Mutating a nanobody against a bacterial CENP-V/GFA domain-containing protein

The target is a bacterial CENP-V/GFA domain-containing protein, or possibly one domain of it: MTNKKKTQEQAVKEASAINLEGGCLCGALRYSVSAMPFDADHCHCRICQKSTGAVVGSWMDFLIEQISWLCGKPSEYASSDTTRRGFCSNCGTSISFRDTKHPKYYTLSIASLDESHLVPVKYHIHTSSQISWLCIKDDTPKYPGSRR

The starting binder is a nanobody (VHH): EVQLVESGGGVVQPGGSLRLSCAASGFTFENYVMSWVRQAPGKGPEWVSSILTGNDITLYADSVKGRFTISRDNSKNTLYLQMNSLRPEDTALYYCARDDPGSRRGTDKGYLDHSSQGTLVTVSS

Predicted starting complex, target first:
Amino acid sequence: MTNKKKTQEQAVKEASAINLEGGCLCGALRYSVSAMPFDADHCHCRICQKSTGAVVGSWMDFLIEQISWLCGKPSEYASSDTTRRGFCSNCGTSISFRDTKHPKYYTLSIASLDESHLVPVKYHIHTSSQISWLCIKDDTPKYPGSRR
Amino acid sequence: EVQLVESGGGVVQPGGSLRLSCAASGFTFENYVMSWVRQAPGKGPEWVSSILTGNDITLYADSVKGRFTISRDNSKNTLYLQMNSLRPEDTALYYCARDDPGSRRGTDKGYLDHSSQGTLVTVSS
Repeated sequence: MTNKKKTQEQAVKEASAINLEGGCLCGALRYSVSAMPFDADHCHCRICQKSTGAVVGSWMDFLIEQISWLCGKPSEYASSDTTRRGFCSNCGTSISFRDTKHPKYYTLSIASLDESHLVPVKYHIHTSSQISWLCIKDDTPKYPGSRR
Repeated sequence: EVQLVESGGGVVQPGGSLRLSCAASGFTFENYVMSWVRQAPGKGPEWVSSILTGNDITLYADSVKGRFTISRDNSKNTLYLQMNSLRPEDTALYYCARDDPGSRRGTDKGYLDHSSQGTLVTVSS
């Protein structure tokens, strides 16, 4: 059977679909997301700094059904009774966050996207622990703790 | 200060309808996931429905799918819940809540960061 040609209508529908991909450094973890994140932030909390090994964690939030793991699944560290921080056990990339009390949400590192520039950050949280020499020039709201 | 004030509760017969409203102030309403939660007498809170930030995606508990419709009007900072085909088991205190997944990363708080006081819905039977 030869490949059937797409109709013009089918091609237009597929071109309008969201499908972003990302993963860890070594490729053992790969994902796709079927929508833009409904939220995205820079988190300056000490937990994000230590768990990622970066001066700020940059995160994007999804509904869990919007995420498909194409290769592998993250190993997880229980950073509290209810929080799980996912990483690649082969290369160490910090890639995900979830709260077991809120199983409908799933968080991915913006930096793990193949095209990270496609996700604009909307605000900063926990700036009370922001490193004093770090300057991020943007016009987004900044919150010393969680958003009010 | 963040304020959520709900209205529209009352007594209705089985099969009837009610529309709840939740007026929000003190924050940029369109930037937050908004939810309805209910609590029946003597029971814990039950998530009913959520509507996501900046898009039309809505979520419902299985117990209310097809009967309840969540919506928001970002120009009026108001969240709505249209409740149709009401049943006696829908009797509960209904409250709206602001949901902020980002808040979880730096805290051990629960999923709802602010909630209203609630409005009583009684389905008589």

Numbering runs sequentially along each chain, without an antibody scheme. All structures and binding outcomes here come from computation, and none has been measured.

On the target's strands, the site offers a largely hydrophobic patch of Phe38, Leu63 and Tyr105, along with the acidic Asp39, Asp41 and Asp61. Its loops add His102, Lys104 and Arg147. The nanobody's CDR1 and CDR2 loops lie against the patch, CDR1 and CDR3 meet Arg147, and CDR3's Arg105 forms salt bridges with target Asp41 and Asp61. Each variant is compared with its parent, the best design up to that point.

The first variant, Thr107Ser in CDR3, leaves predicted affinity about the same and is not kept. The threonine has no consistent contact, and the serine only grazes target Ile47 and His126, so removing the methyl group changes little at the interface.

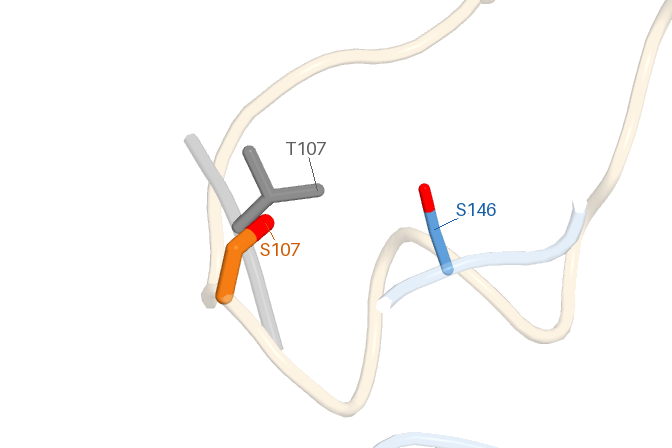
Thr107Ser near target Ser146, with the old side chain in gray, the new one in orange and the target in blue. Dashes in these pictures mark polar contacts in a single prediction; only those that persist from model to model count as bonds in the text.

With Pro101Ile and Ser103Pro in CDR3, the nanobody comes out far behind in the prediction. In the parent, Pro101 rests against target Phe38 and Tyr105, while Ser103 brushes target Ser146. The variant cannot be placed reliably on the target. Proline restricts the backbone, so removing one and adding another may reshape the loop, though either mutation could be responsible.

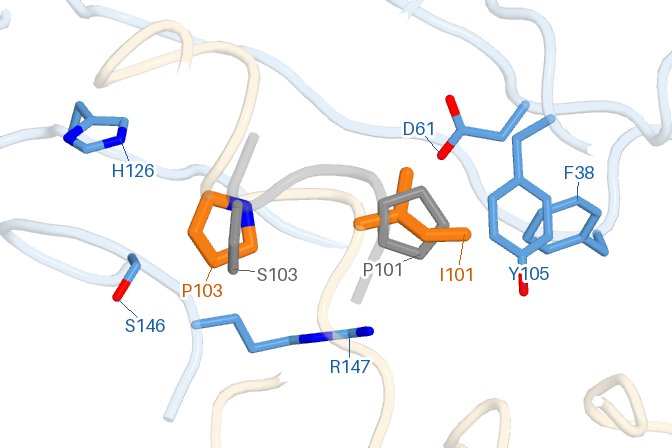
Pro101Ile and Ser103Pro, with target residues including Phe38, Tyr105 and Ser146.

Thr53Phe with Asn55Tyr, in CDR2, is expected to give a weaker binder. Thr53 hydrogen-bonds to the backbone of target Phe38, whereas Asn55 has no regular partner. The variant's binding geometry is uncertain, but phenylalanine lacks the hydroxyl for that bond, and the added aromatic bulk may also be hard to accommodate.

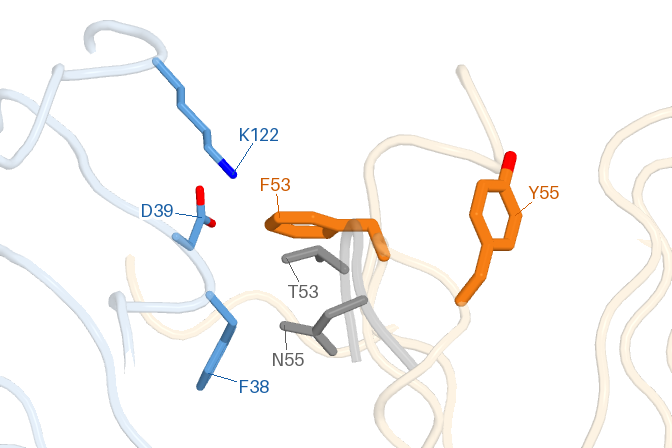
Thr53Phe and Asn55Tyr, with target Phe38, Asp39 and Lys122.

Asp56Gly, also in CDR2, comes out level with the parent in the prediction and is not carried forward. Neither residue makes a persistent contact with the target.

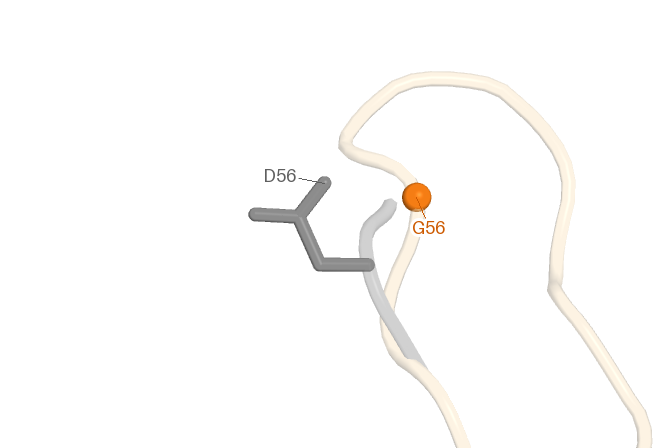
Asp56Gly, with no target residue near enough to draw.

Ser50Glu, at the base of CDR2, underperforms in silico. The serine lightly touches target Lys104, so a glutamate might seem to offer a salt bridge, yet no dependable complex emerges. Perhaps there is too little room for a longer, charged side chain.

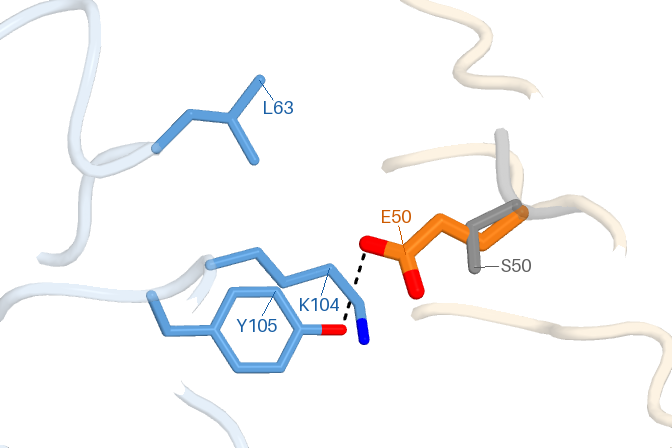
Ser50Glu, with target Leu63, Lys104 and Tyr105.

With Asn31Arg in CDR1, predicted affinity decreases. Asn31 uses its backbone to hydrogen-bond to target Arg147. Arginine could in principle do the same, but it would bring a long, positive side chain near another, which may be why the model finds no convincing placement.

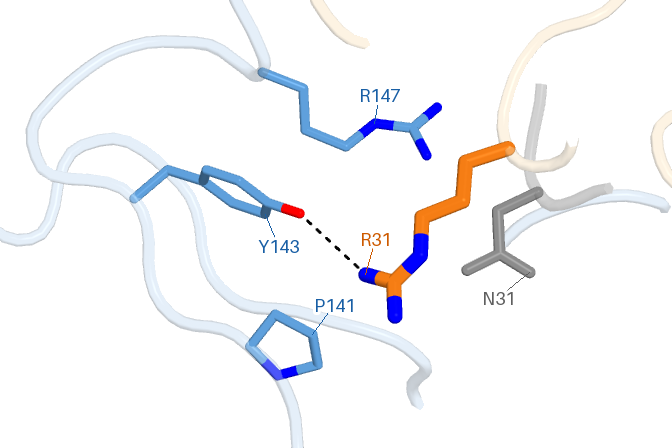
Asn31Arg, with target Pro141, Tyr143 and Arg147.

Val33Met in CDR1 and Gly102Arg in CDR3 make the nanobody much less likely to bind, by the model. Val33 sits against target Phe38, and Gly102 skims target Asp41, Asp61 and Ile125. Those acids look inviting for an arginine, but the variant has no well-defined binding mode. Both mutations add bulk close to the target, so crowding at either position is plausible.

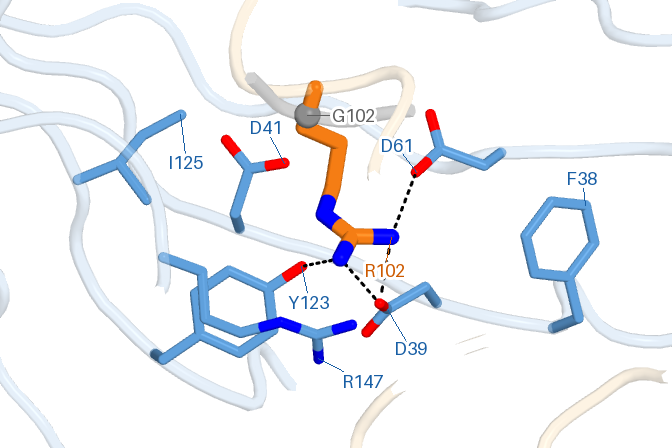
Gly102Arg, with target residues including Asp41, Asp61 and Ile125.

Phe27Glu in CDR1, paired with Arg98Asp at the base of CDR3, performs about like the parent in silico. Phe27 has no stable contact, while Glu27 just reaches target Tyr143 and Arg147. Position 98 trades a hydrogen bond to the backbone of target Arg147 for packing and a salt bridge with target Arg148. Elsewhere, binder Thr53 swaps its hydrogen bond to target Phe38 for packing, binder Asp99 gains a hydrogen bond to target His102, and binder Pro101 meets target Asp61, while binder Arg104 leaves target Phe97. The gains and losses may cancel, and the starting design remains the parent.

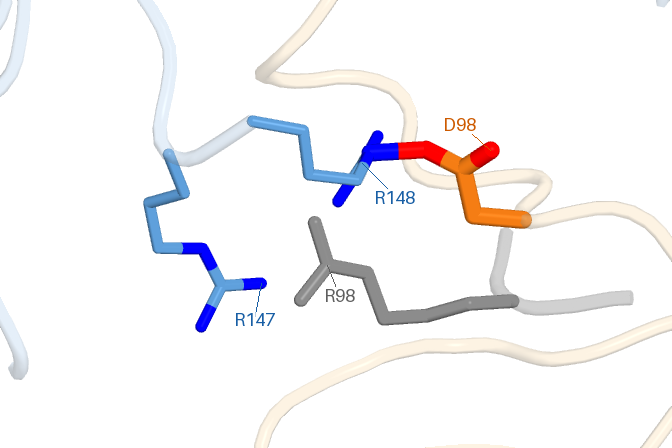
Arg98Asp, with target Arg147 and Arg148.

Asn31Gly with Tyr32Phe, in CDR1, comes out ahead in the prediction and becomes the parent. The contacts are unchanged and so do not explain the gain: Gly31 keeps the backbone hydrogen bond to target Arg147, and Phe32 lies against that arginine as the tyrosine did. The amide and hydroxyl appear dispensable, but neither mutation can be credited alone.

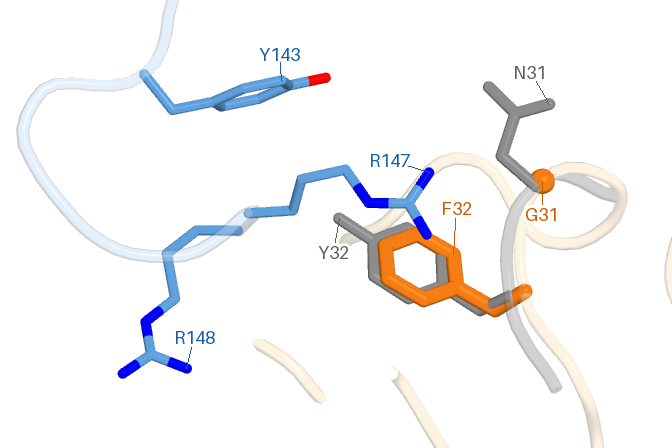
Asn31Gly and Tyr32Phe, with target Tyr143, Arg147 and Arg148.

When Phe32Trp and the CDR3 mutation Asp99Ile are added to this parent, predicted affinity falls steeply. Phe32 packs against target Arg147, and the binder's Asp99 hydrogen-bonds to target Tyr105. Isoleucine's side chain cannot make that bond, and tryptophan may be too large, but there is no trustworthy structure of the variant and the two effects cannot be separated.

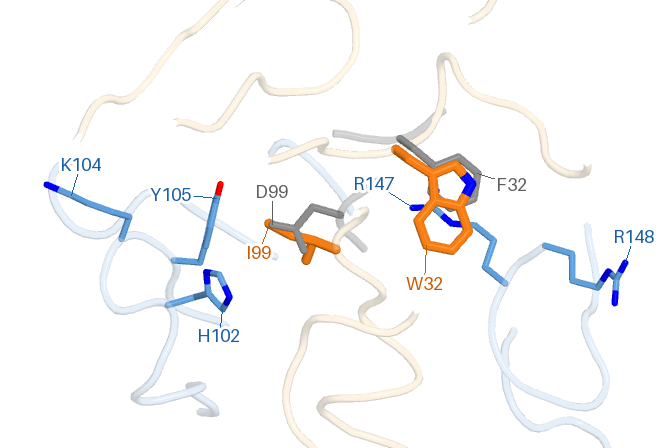
Phe32Trp and Asp99Ile, with target residues including His102, Tyr105 and Arg147.

Asp100Asn in CDR3 is expected to bind more weakly than the parent. The aspartate forms a salt bridge with target Arg147 but sits near the like charge of target Asp39. Asparagine removes both interactions and hydrogen-bonds to the backbone of Arg147 instead. Apparently the salt bridge is worth more than the repulsion costs.

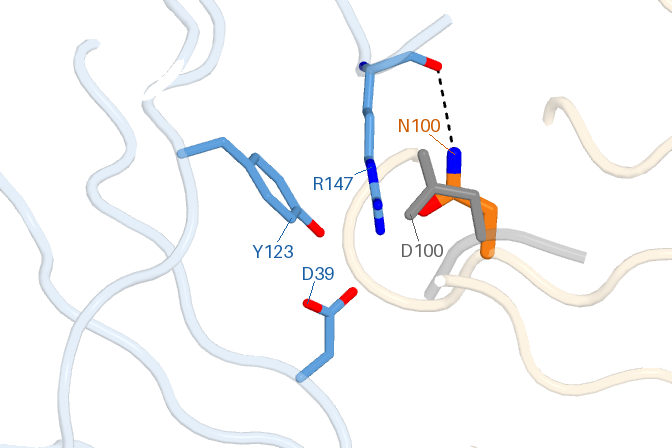
Asp100Asn, with target Asp39, Tyr123 and Arg147.

Phe32Val falls behind in the prediction. It removes the ring that lies against target Arg147, and the nanobody's placement becomes uncertain. A flat aromatic face suits arginine's guanidinium group, and a short, branched side chain probably cannot replace it.

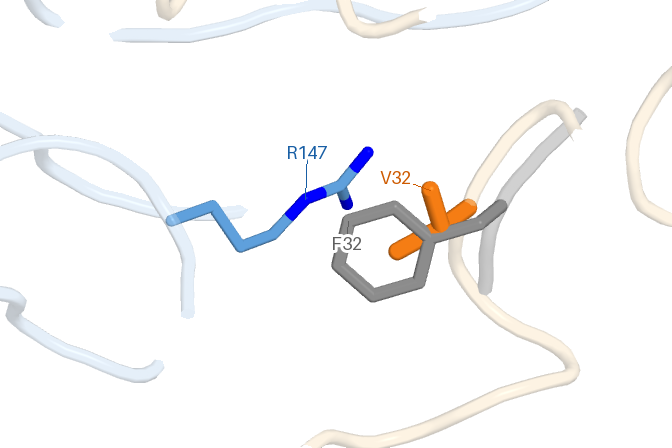
Phe32Val, with target Arg147.

Combining Ile57Pro in CDR2 with Thr107Ser increases predicted affinity, and both mutations are carried forward. Ile57 has no lasting contact, whereas Pro57 just touches target Leu63. In this parent, binder Thr107 already grazes target Ile47 and His126, and serine does likewise. Proline may steady CDR2 beside the hydrophobic patch, but Thr107Ser was tested alone only on a different parent, so the credit stays with the pair.

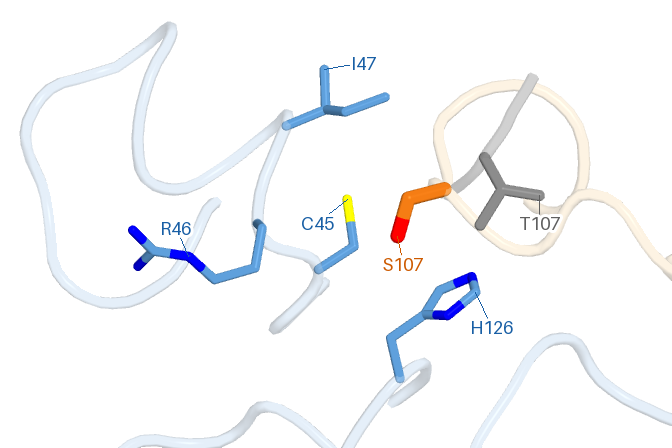
Thr107Ser, with target Cys45, Arg46, Ile47 and His126.

The variant with Phe32Lys and Leu59Tyr underperforms by a wide margin in silico. The parent's Phe32 contacts target Arg147, and its Leu59, just past CDR2, nestles against target Leu63 and Lys104. The model cannot settle on a complex for the variant. Lysine puts a positive charge in place of the ring beside an arginine, and tyrosine may not fit the leucine's space; either or both could matter.

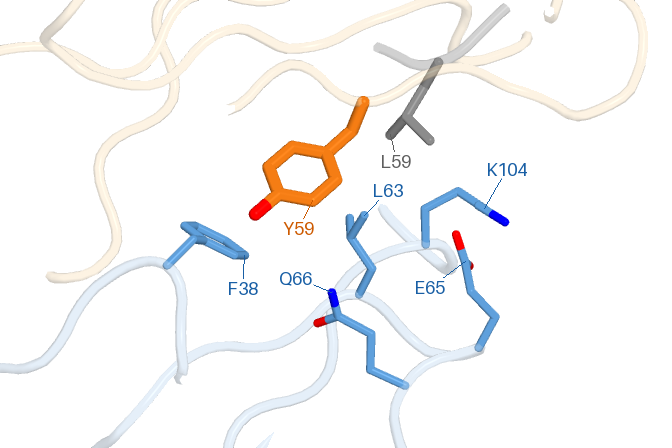
Leu59Tyr, with target residues including Phe38, Leu63 and Lys104.

Asp56Gly, now made on the parent carrying Pro57, outperforms that parent in silico and is kept. Position 56 still has no consistent target contact. Binder Asp99 stops packing against target Tyr105, and binder Arg104 loses a salt bridge with the target's Asp99, so the contacts do not account for the gain. Since the same mutation was neutral in the starting design, context seems to matter: glycine may permit a backbone conformation that suits the neighbouring proline.

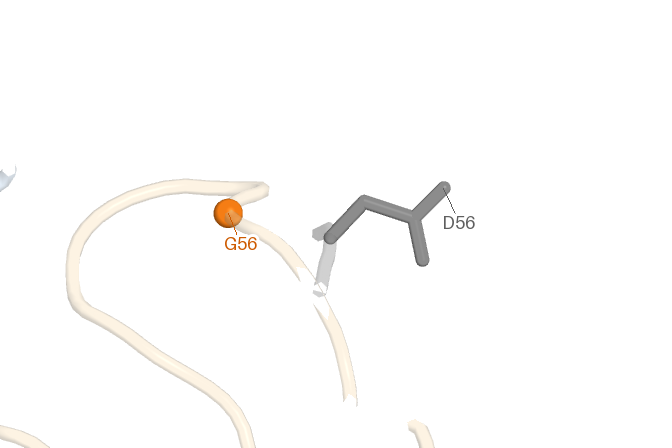
Asp56Gly, with no target residue within drawing range.

The best design overall carries Asn31Gly, Tyr32Phe, Asp56Gly, Ile57Pro and Thr107Ser. It comes out far ahead of the start in the prediction, although its interface is modelled with only moderate confidence.

Its sequence is: EVQLVESGGGVVQPGGSLRLSCAASGFTFEGFVMSWVRQAPGKGPEWVSSILTGNGPTLYADSVKGRFTISRDNSKNTLYLQMNSLRPEDTALYYCARDDPGSRRGSDKGYLDHSSQGTLVTVSS

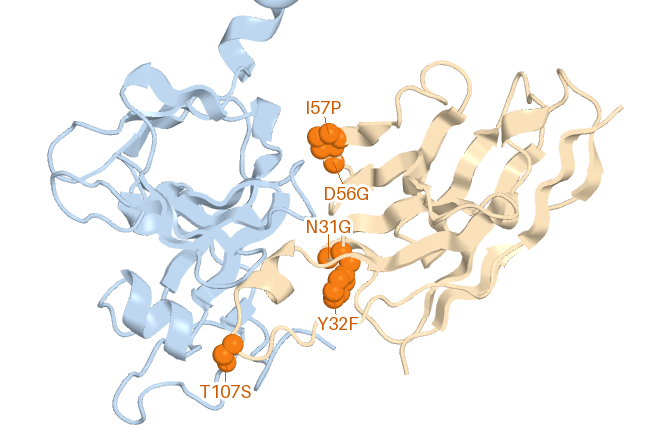
The whole final complex, with the target in pale blue, the binder in pale orange and side chains that differ from the start as orange spheres.

Against this target, the predictions favor a binder that surrounds Arg147, offering a backbone hydrogen bond from position 31, a phenylalanine-sized aromatic ring at 32 and a negative charge at 100. They also favor covering target Phe38, Leu63 and Tyr105 with modestly sized nonpolar side chains, here the binder's Val33, Leu52, Pro57, Leu59 and Pro101, supported by hydrogen bonds from its Thr53 and Asp99. Binder Arg105 pairs with target Asp41 and Asp61, and binder Arg104 lies against target Phe97 and His102. Neither arginine was mutated, so their importance is inferred from contacts alone.

The predicted gains come with smaller side chains and with glycine and proline in CDR1 and CDR2, and even a position without target contact can matter in the right background. The predictions argue against arginine at binder position 31, glutamate at 50, losing the ring at 32 and neutralizing Asp100. Less certainly, because these mutations came in pairs, they discourage adding bulk at 33, 53, 55, 59 or 102, making position 99 nonpolar and moving the proline in CDR3.